# Fitting a nanobody to a strand edge on a DUF386 protein

Binding along a β-strand poses two chemical problems at once. Backbone hydrogen bonds need precise alignment, and the side chains around them must fit a surface that mixes oily and charged groups. Here the target is a DUF386 domain-containing protein from Chitinophagaceae, and the site spans a strand, a loop and part of a helix.

The target sequence, possibly one domain of the protein: MIIDHLSHCERWFHLGPLFEKAFRYLQETDWQNLESGKYAIEGDRLFAIVQEYETKDAAGEQMESHRTYTDIQYLISGSEQMGLSIAADQTITRPYNPEDDYQLYGNSPDNFVQFHPGMFAVFYPTDLHAPCLHPQEQPVKVKKVVIKVMND

The starting nanobody: QVQLVESGGGSVQPGESLRLSCQASGRSVSNLAMAWYRQAPGKQRELVARITLGGLQLYGDSAWGRFTISRDNTRNTVYLQMTSLNVEDTAVYYCNGADSDNPGAEDREEYWGRGTQVTVSS

In silico complex, binder last:
């Protein structure tokens, strides 16, 4: 799990060629002016999902994980809280679905981190996360890009 | 003025492939956000694919994984490579060009082709 600001992303280029390409695209693209949807960067090996939503209450939200892709989640505008845990012996509430690359867990997050515009997180398959949470009682409008980096 | 002319439409069977072409004149495709839209009978026009001014490729849900948009600046042409076609892909396909990636931008200029028919039938 990595949490950093995009201005420091060059220290992470060593993670691999797809990670370097992803971070360079994050630096060079005007994400604020792009519509929501899926954008190809390098076919199915590297693509972006631009999302707009309102944050939600942490109560009842479940942590998720992915297997095929590692996520780079970059906050374009707004603010959100993310619930985080490292995979160990958590209870699976929805088994892995290979079509959606998605598994759910019933446990409460061990930690919560506040995200602001310009911050990113890297979530490996073992990094459980519950994104899209509001830090206070009121929802906040968020624009975010999730870059999917194919593992291996 | 700017003109967009589609070609490559036709009738095919399910599972087959087609490549659509959109040739531009009056402006370079390198200075336009280029897109393919389609309209099936009785449905609203929907985005199939777009290539942004910066070169990112956006796909509609039904096109992801099957269709590829590309731009050839030398021929001033944009392509839509369609594979694994099914009957739901039957529509008139329209080429679109715009001078901004932001669809809500004021003063945005848009250009449309006349369309090319794609028919997928067994």

All structures and binding outcomes here come from computation, and none has been measured. Residues are numbered sequentially along each chain, without an antibody numbering scheme.

In the starting design, the binder's CDR2 loop pairs backbone to backbone with the target's Lys38 and Ala40 and packs against Tyr25, Trp31 and Tyr39. Its CDR3 loop lies near the target's Leu34 and Glu35. Each trial edits the current lead, initially this design, and is ranked against it.

## Around the target's Glu35 and Lys38

Problem: The binder's Pro103, in CDR3, only grazes the target's Glu35. What does p.Pro103Glu do?

Solution: The variant ranks lower, and the model cannot place it with confidence. A second carboxylate may be repelled by Glu35, and losing proline may also loosen the loop.

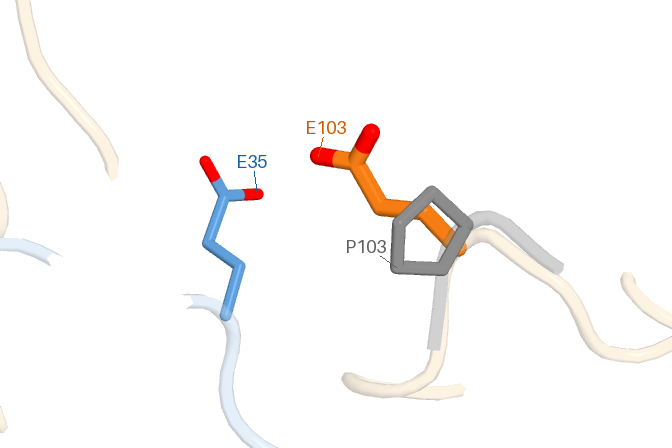
The edit p.Pro103Glu beside the target's Glu35, with the old side chain in gray, the new one in orange and target residues in blue. These views use one predicted model apiece and draw its polar contacts as dashes; the description keeps to bonds found in a majority of the models.

Problem: The binder's Tyr59, in CDR2, makes a backbone-to-backbone hydrogen bond with the target's Lys38. How does p.Tyr59Arg fare?

Solution: It ranks lower, with no reliable binding pose. Arginine has the same backbone groups to offer, so the likely trouble is its positive charge near the target's lysine.

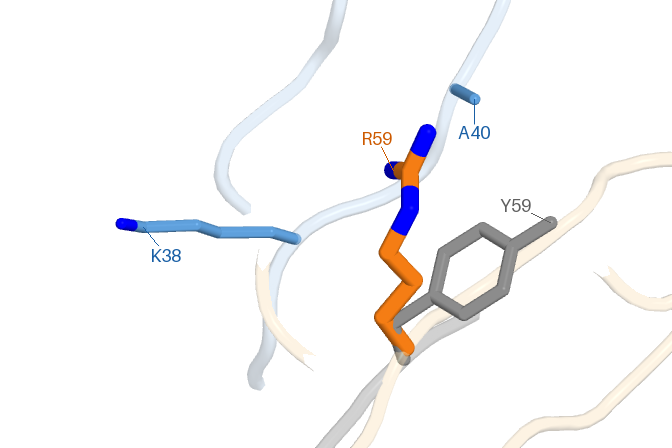
The edit p.Tyr59Arg, laid onto the earlier design's pose, with the target's Lys38 and Ala40.

Problem: The binder's Leu58, in CDR2, rests against the target's Glu35, Gly37, Lys38 and Tyr39. What happens with p.Leu58Trp?

Solution: Tryptophan ranks lower than leucine and leaves the pose uncertain. Position 58 sits between the two residues that pair with the target strand, where a bulky double ring could push the backbones apart.

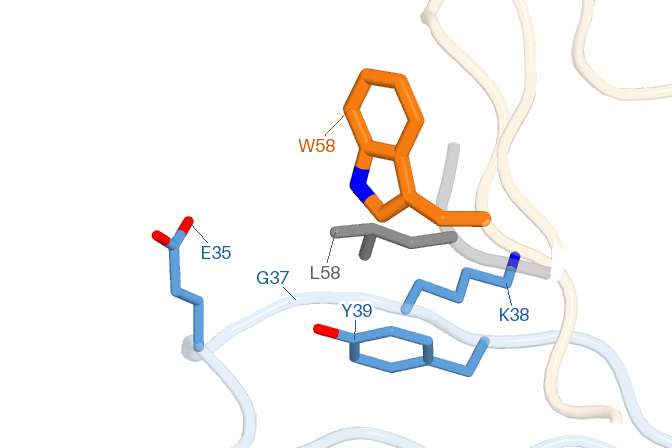
The edit p.Leu58Trp with the target's Glu35, Gly37, Lys38 and Tyr39.

## The aromatic patch and neighboring Leu34

Problem: The binder's Leu56, in CDR2, nestles against the target's Tyr25, Trp31 and Tyr39. How does p.Leu56Met compare?

Solution: This variant ranks higher and becomes the current lead. Met56 keeps all three aromatic partners and also reaches the target's Ile41. Its longer, unbranched chain probably threads farther into this hydrophobic patch.

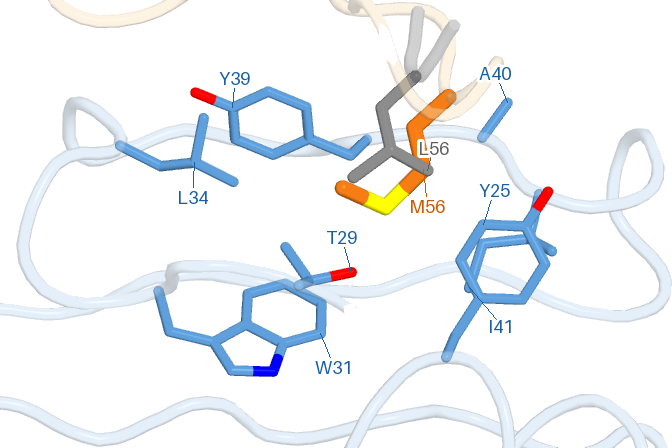
The edit p.Leu56Met among the target's Tyr25, Trp31, Tyr39, Ile41 and their neighbors.

Problem: The binder's Met56 now touches the target's Tyr25, Trp31, Tyr39 and Ile41. What comes of p.Met56Ile?

Solution: The design ranks far lower, and no trustworthy pose emerges. Isoleucine is hydrophobic too, but it branches right next to the backbone. That shape may crowd the approach to the patch while falling short of its interior.

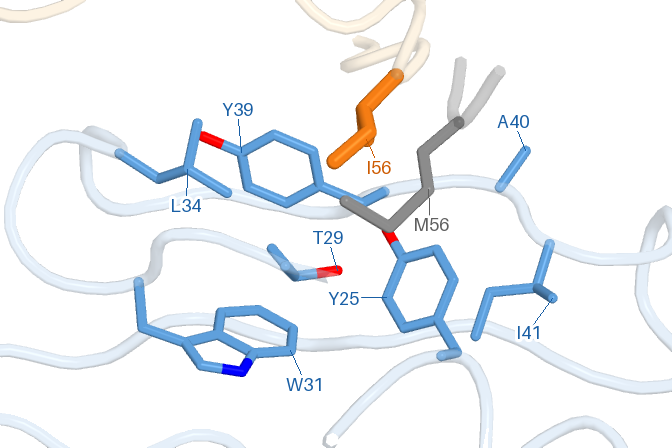
The edit p.Met56Ile with the target's Tyr25, Trp31, Tyr39, Ile41 and nearby residues.

Problem: Three of the target residues around the binder's Met56, Tyr25, Trp31 and Tyr39, are aromatic. How is p.Met56Tyr received?

Solution: Tyrosine ranks far lower, without a dependable placement. Rings can stack only when they have room and a suitable angle, and this rigid, hydroxyl-tipped side chain may find neither.

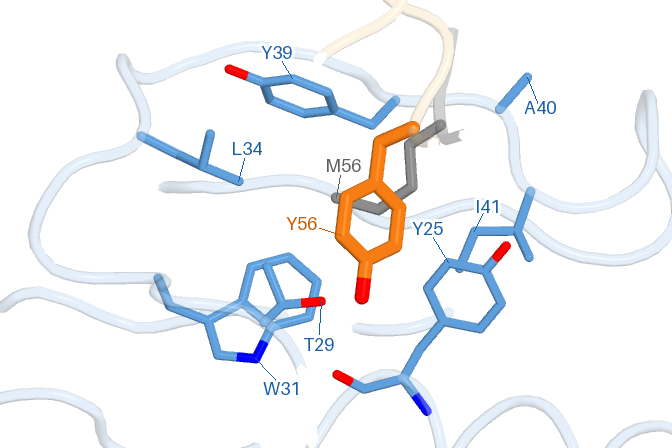
The edit p.Met56Tyr, laid onto the earlier design's pose, near the target's Tyr25, Trp31, Tyr39 and Ile41.

Problem: In CDR3, the binder's Asp101 leans on the target's hydrophobic Leu34. Where does p.Asp101Met land?

Solution: It ranks far lower, and the binding mode becomes unclear. The contact with Leu34 does not explain this, since methionine should suit a leucine neighbor. Aspartate may instead help hold CDR3 in shape.

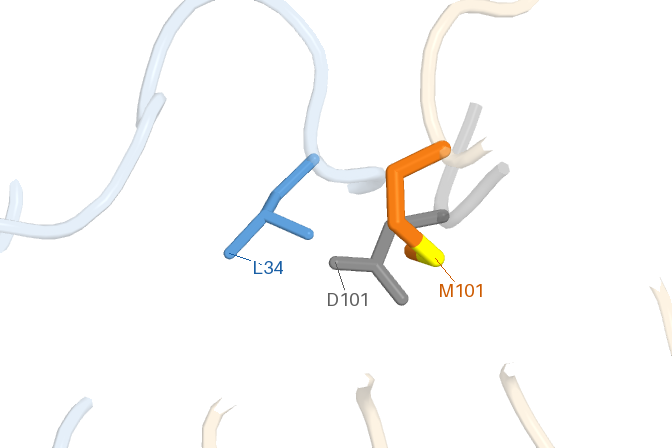
The edit p.Asp101Met, laid onto the earlier design's pose, beside the target's Leu34.

Problem: The binder's Met56 still lies against the target's Tyr25, Trp31, Tyr39 and Ile41. What about a ring with no hydroxyl, p.Met56Phe?

Solution: Phenylalanine also ranks far lower and cannot be placed reliably, so tyrosine's hydroxyl is unlikely to be the whole problem. Taken together, the variants suggest that this spot accepts a flexible chain with no branch beside the backbone, as in leucine or, better, methionine.

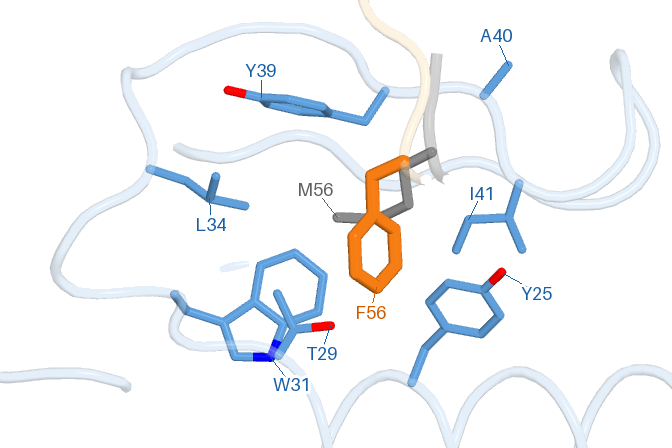
The edit p.Met56Phe, laid onto the earlier design's pose, near the target's Tyr25, Trp31, Tyr39 and Ile41.

## CDR2 on either side of the patch

Problem: In the current lead, the binder's Leu58 contacts the target's Glu35, Gly37 and Tyr39. What is the effect of p.Leu58Ser?

Solution: The variant ranks far lower, and its pose is unresolved. Small, polar serine probably leaves the surface over Gly37 and Tyr39 uncovered. Since tryptophan also ranks lower, a medium-sized hydrophobic side chain seems the best match.

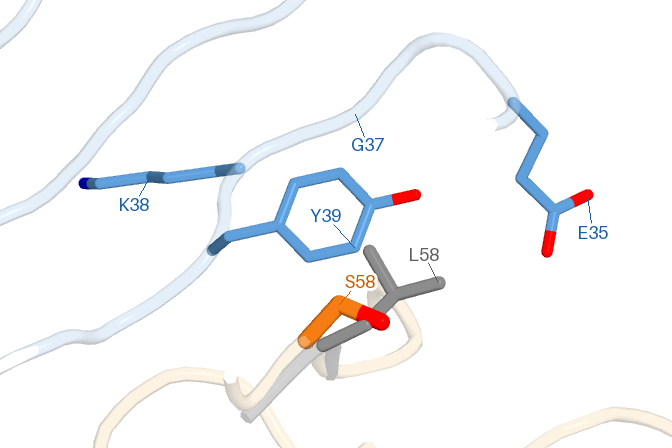
The edit p.Leu58Ser with the target's Glu35, Gly37, Lys38 and Tyr39.

Problem: The binder's Gly54, in CDR2, hydrogen-bonds through its backbone to the target's Tyr25. How does p.Gly54Asp rank?

Solution: It ranks far lower, with no convincing pose. Glycine may permit a backbone turn that other residues find strained, and aspartate would also bring negative charge near the target's Glu28. This trial cannot separate the two explanations.

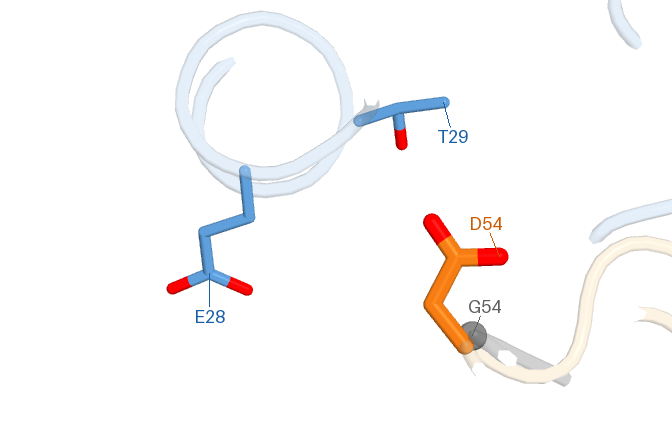
The edit p.Gly54Asp, laid onto the earlier design's pose, with the target's Glu28 and Thr29.

## The target's loop from Asn33 to Glu35

Problem: The binder's Asn102, in CDR3, both touches and hydrogen-bonds to the target's Asn33. What follows from p.Asn102Thr?

Solution: Threonine ranks lower. It still sits against Asn33, but its hydrogen bond goes to that residue's backbone. The shorter, branched side chain may offer a less favorable geometry than asparagine's amide.

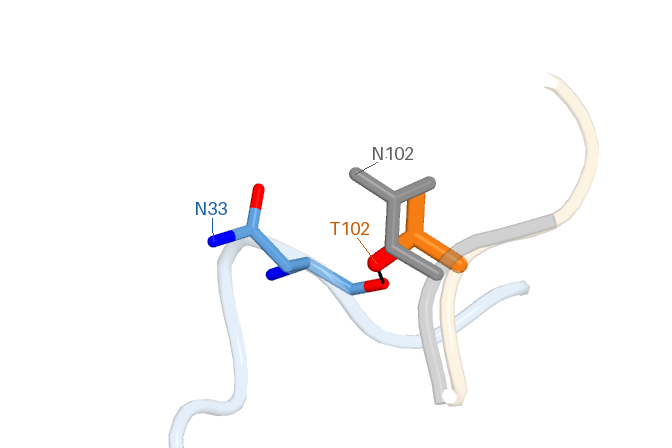
The edit p.Asn102Thr beside the target's Asn33.

Problem: The binder's Thr52, in CDR2, lies against the target's Tyr39. What does p.Thr52Leu bring?

Solution: The design ranks far higher and takes over as the current lead, with Met56 retained. Leu52 touches both Tyr39 and Leu34 on the target, while the binder's Asp101 loses its contact with Leu34. Bridging the two with a nonpolar side chain probably buries more oily surface, and gives Leu34 a more suitable neighbor than a carboxylate.

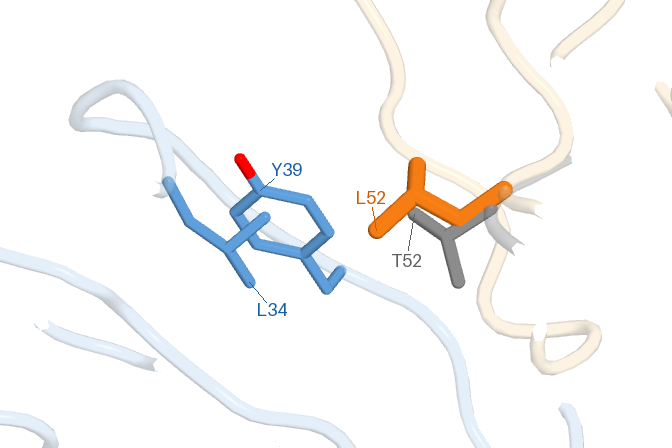
The edit p.Thr52Leu with the target's Leu34 and Tyr39.

## The paired strand and the CDR3 rim

Problem: The binder's Tyr59 still pairs with the backbone of the target's Lys38. How does p.Tyr59Met perform?

Solution: It ranks higher, so Met59 joins Leu52 and Met56 in the current lead. The backbone bond persists, and elsewhere the binder's Pro103 now packs against the target's Glu35. The local contacts do not explain the gain. Methionine may let the binder settle differently, without the charge that arginine brings.

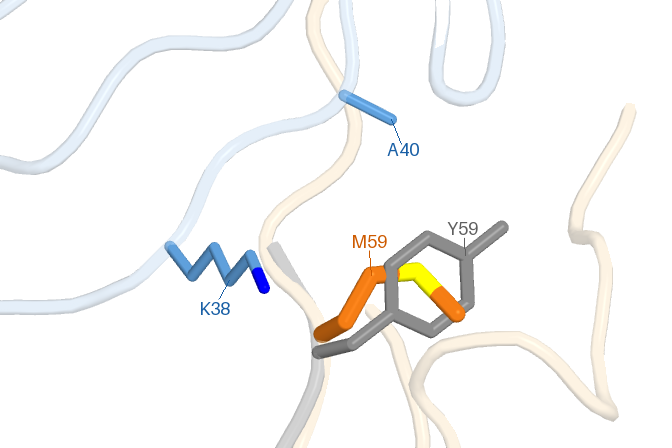
The edit p.Tyr59Met with the target's Lys38 and Ala40.

Problem: The binder's Gly104, in CDR3, has no consistent contact with the target. What does p.Gly104Arg do?

Solution: The ranking is essentially unchanged, and the current lead keeps its glycine. Arg104 only brushes the target's Gln32 and Asn33, so it probably stays mostly in solvent.

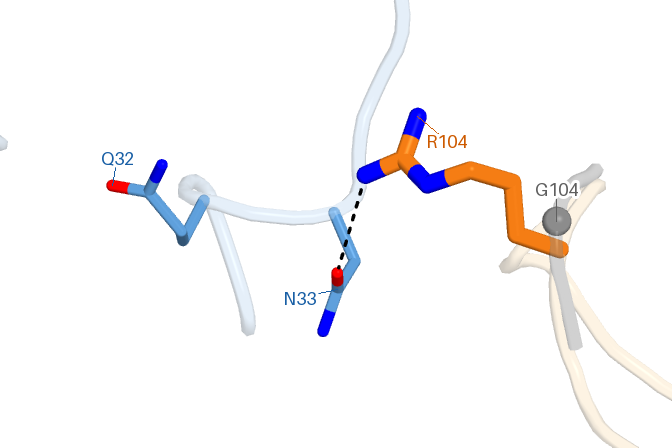
The edit p.Gly104Arg near the target's Gln32 and Asn33.

Problem: The binder's Gln57, in CDR2, forms a backbone-to-backbone hydrogen bond with the target's Ala40. What results from p.Gln57Trp?

Solution: This variant ranks far lower. Trp57 keeps the bond and even adds packing against Ala40, so the contacts do not account for the drop. One possibility is that much of the large ring stays exposed where a polar side chain is more comfortable.

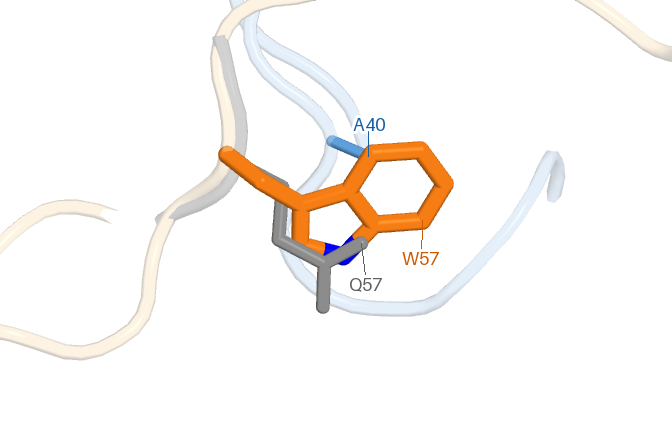
The edit p.Gln57Trp beside the target's Ala40.

## What this target wants from a binder

The best design carries p.Thr52Leu + p.Leu56Met + p.Tyr59Met. It ranks far higher than the starting nanobody, and its interface is predicted with confidence.

Its sequence: QVQLVESGGGSVQPGESLRLSCQASGRSVSNLAMAWYRQAPGKQRELVARILLGGMQLMGDSAWGRFTISRDNTRNTVYLQMTSLNVEDTAVYYCNGADSDNPGAEDREEYWGRGTQVTVSS

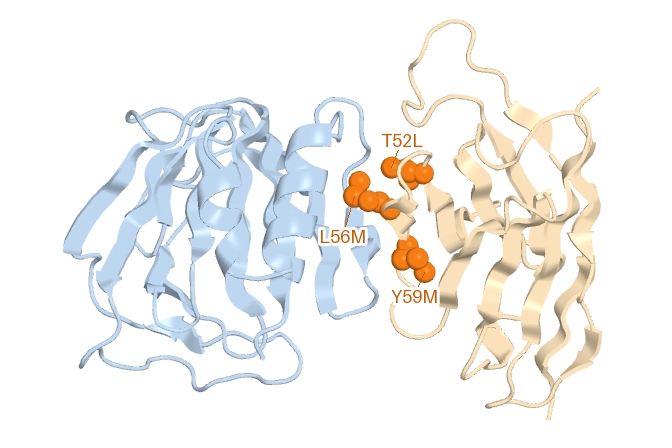
The whole final complex, with the target in pale blue, the binder in pale orange and the side chains that differ from the start as orange spheres.

The predictions favor an interface carried mainly by CDR2. The binder's Gln57 and Met59 pair with the backbone of the target's Ala40 and Lys38, and Gly54 bonds to the target's Tyr25. Glutamine is preferred to tryptophan at position 57, and neutral, flexible methionine does best of the residues tried at 59.

Around that pairing, the predictions favor nonaromatic, hydrophobic side chains on the target's Tyr39. The binder's Leu52 bridges it to Leu34, Leu58 covers it along with Gly37, and Met56 reaches past it to Tyr25, Trp31 and Ile41. The binder's Arg50 forms a salt bridge with the target's Glu35, and framework Trp64 rests on the target's Lys38, Ala40 and Phe47, though neither binder position is varied here. In CDR3, the predictions favor keeping Asp101, Asn102 and Pro103, while position 104 tolerates glycine or arginine.

In the binder, they argue against rings or isoleucine at 56, a very large or a small polar residue at 58, and new charges near like charges on the target, as at 54, 59 and 103. A side chain's fit appears to matter more than simply adding a contact.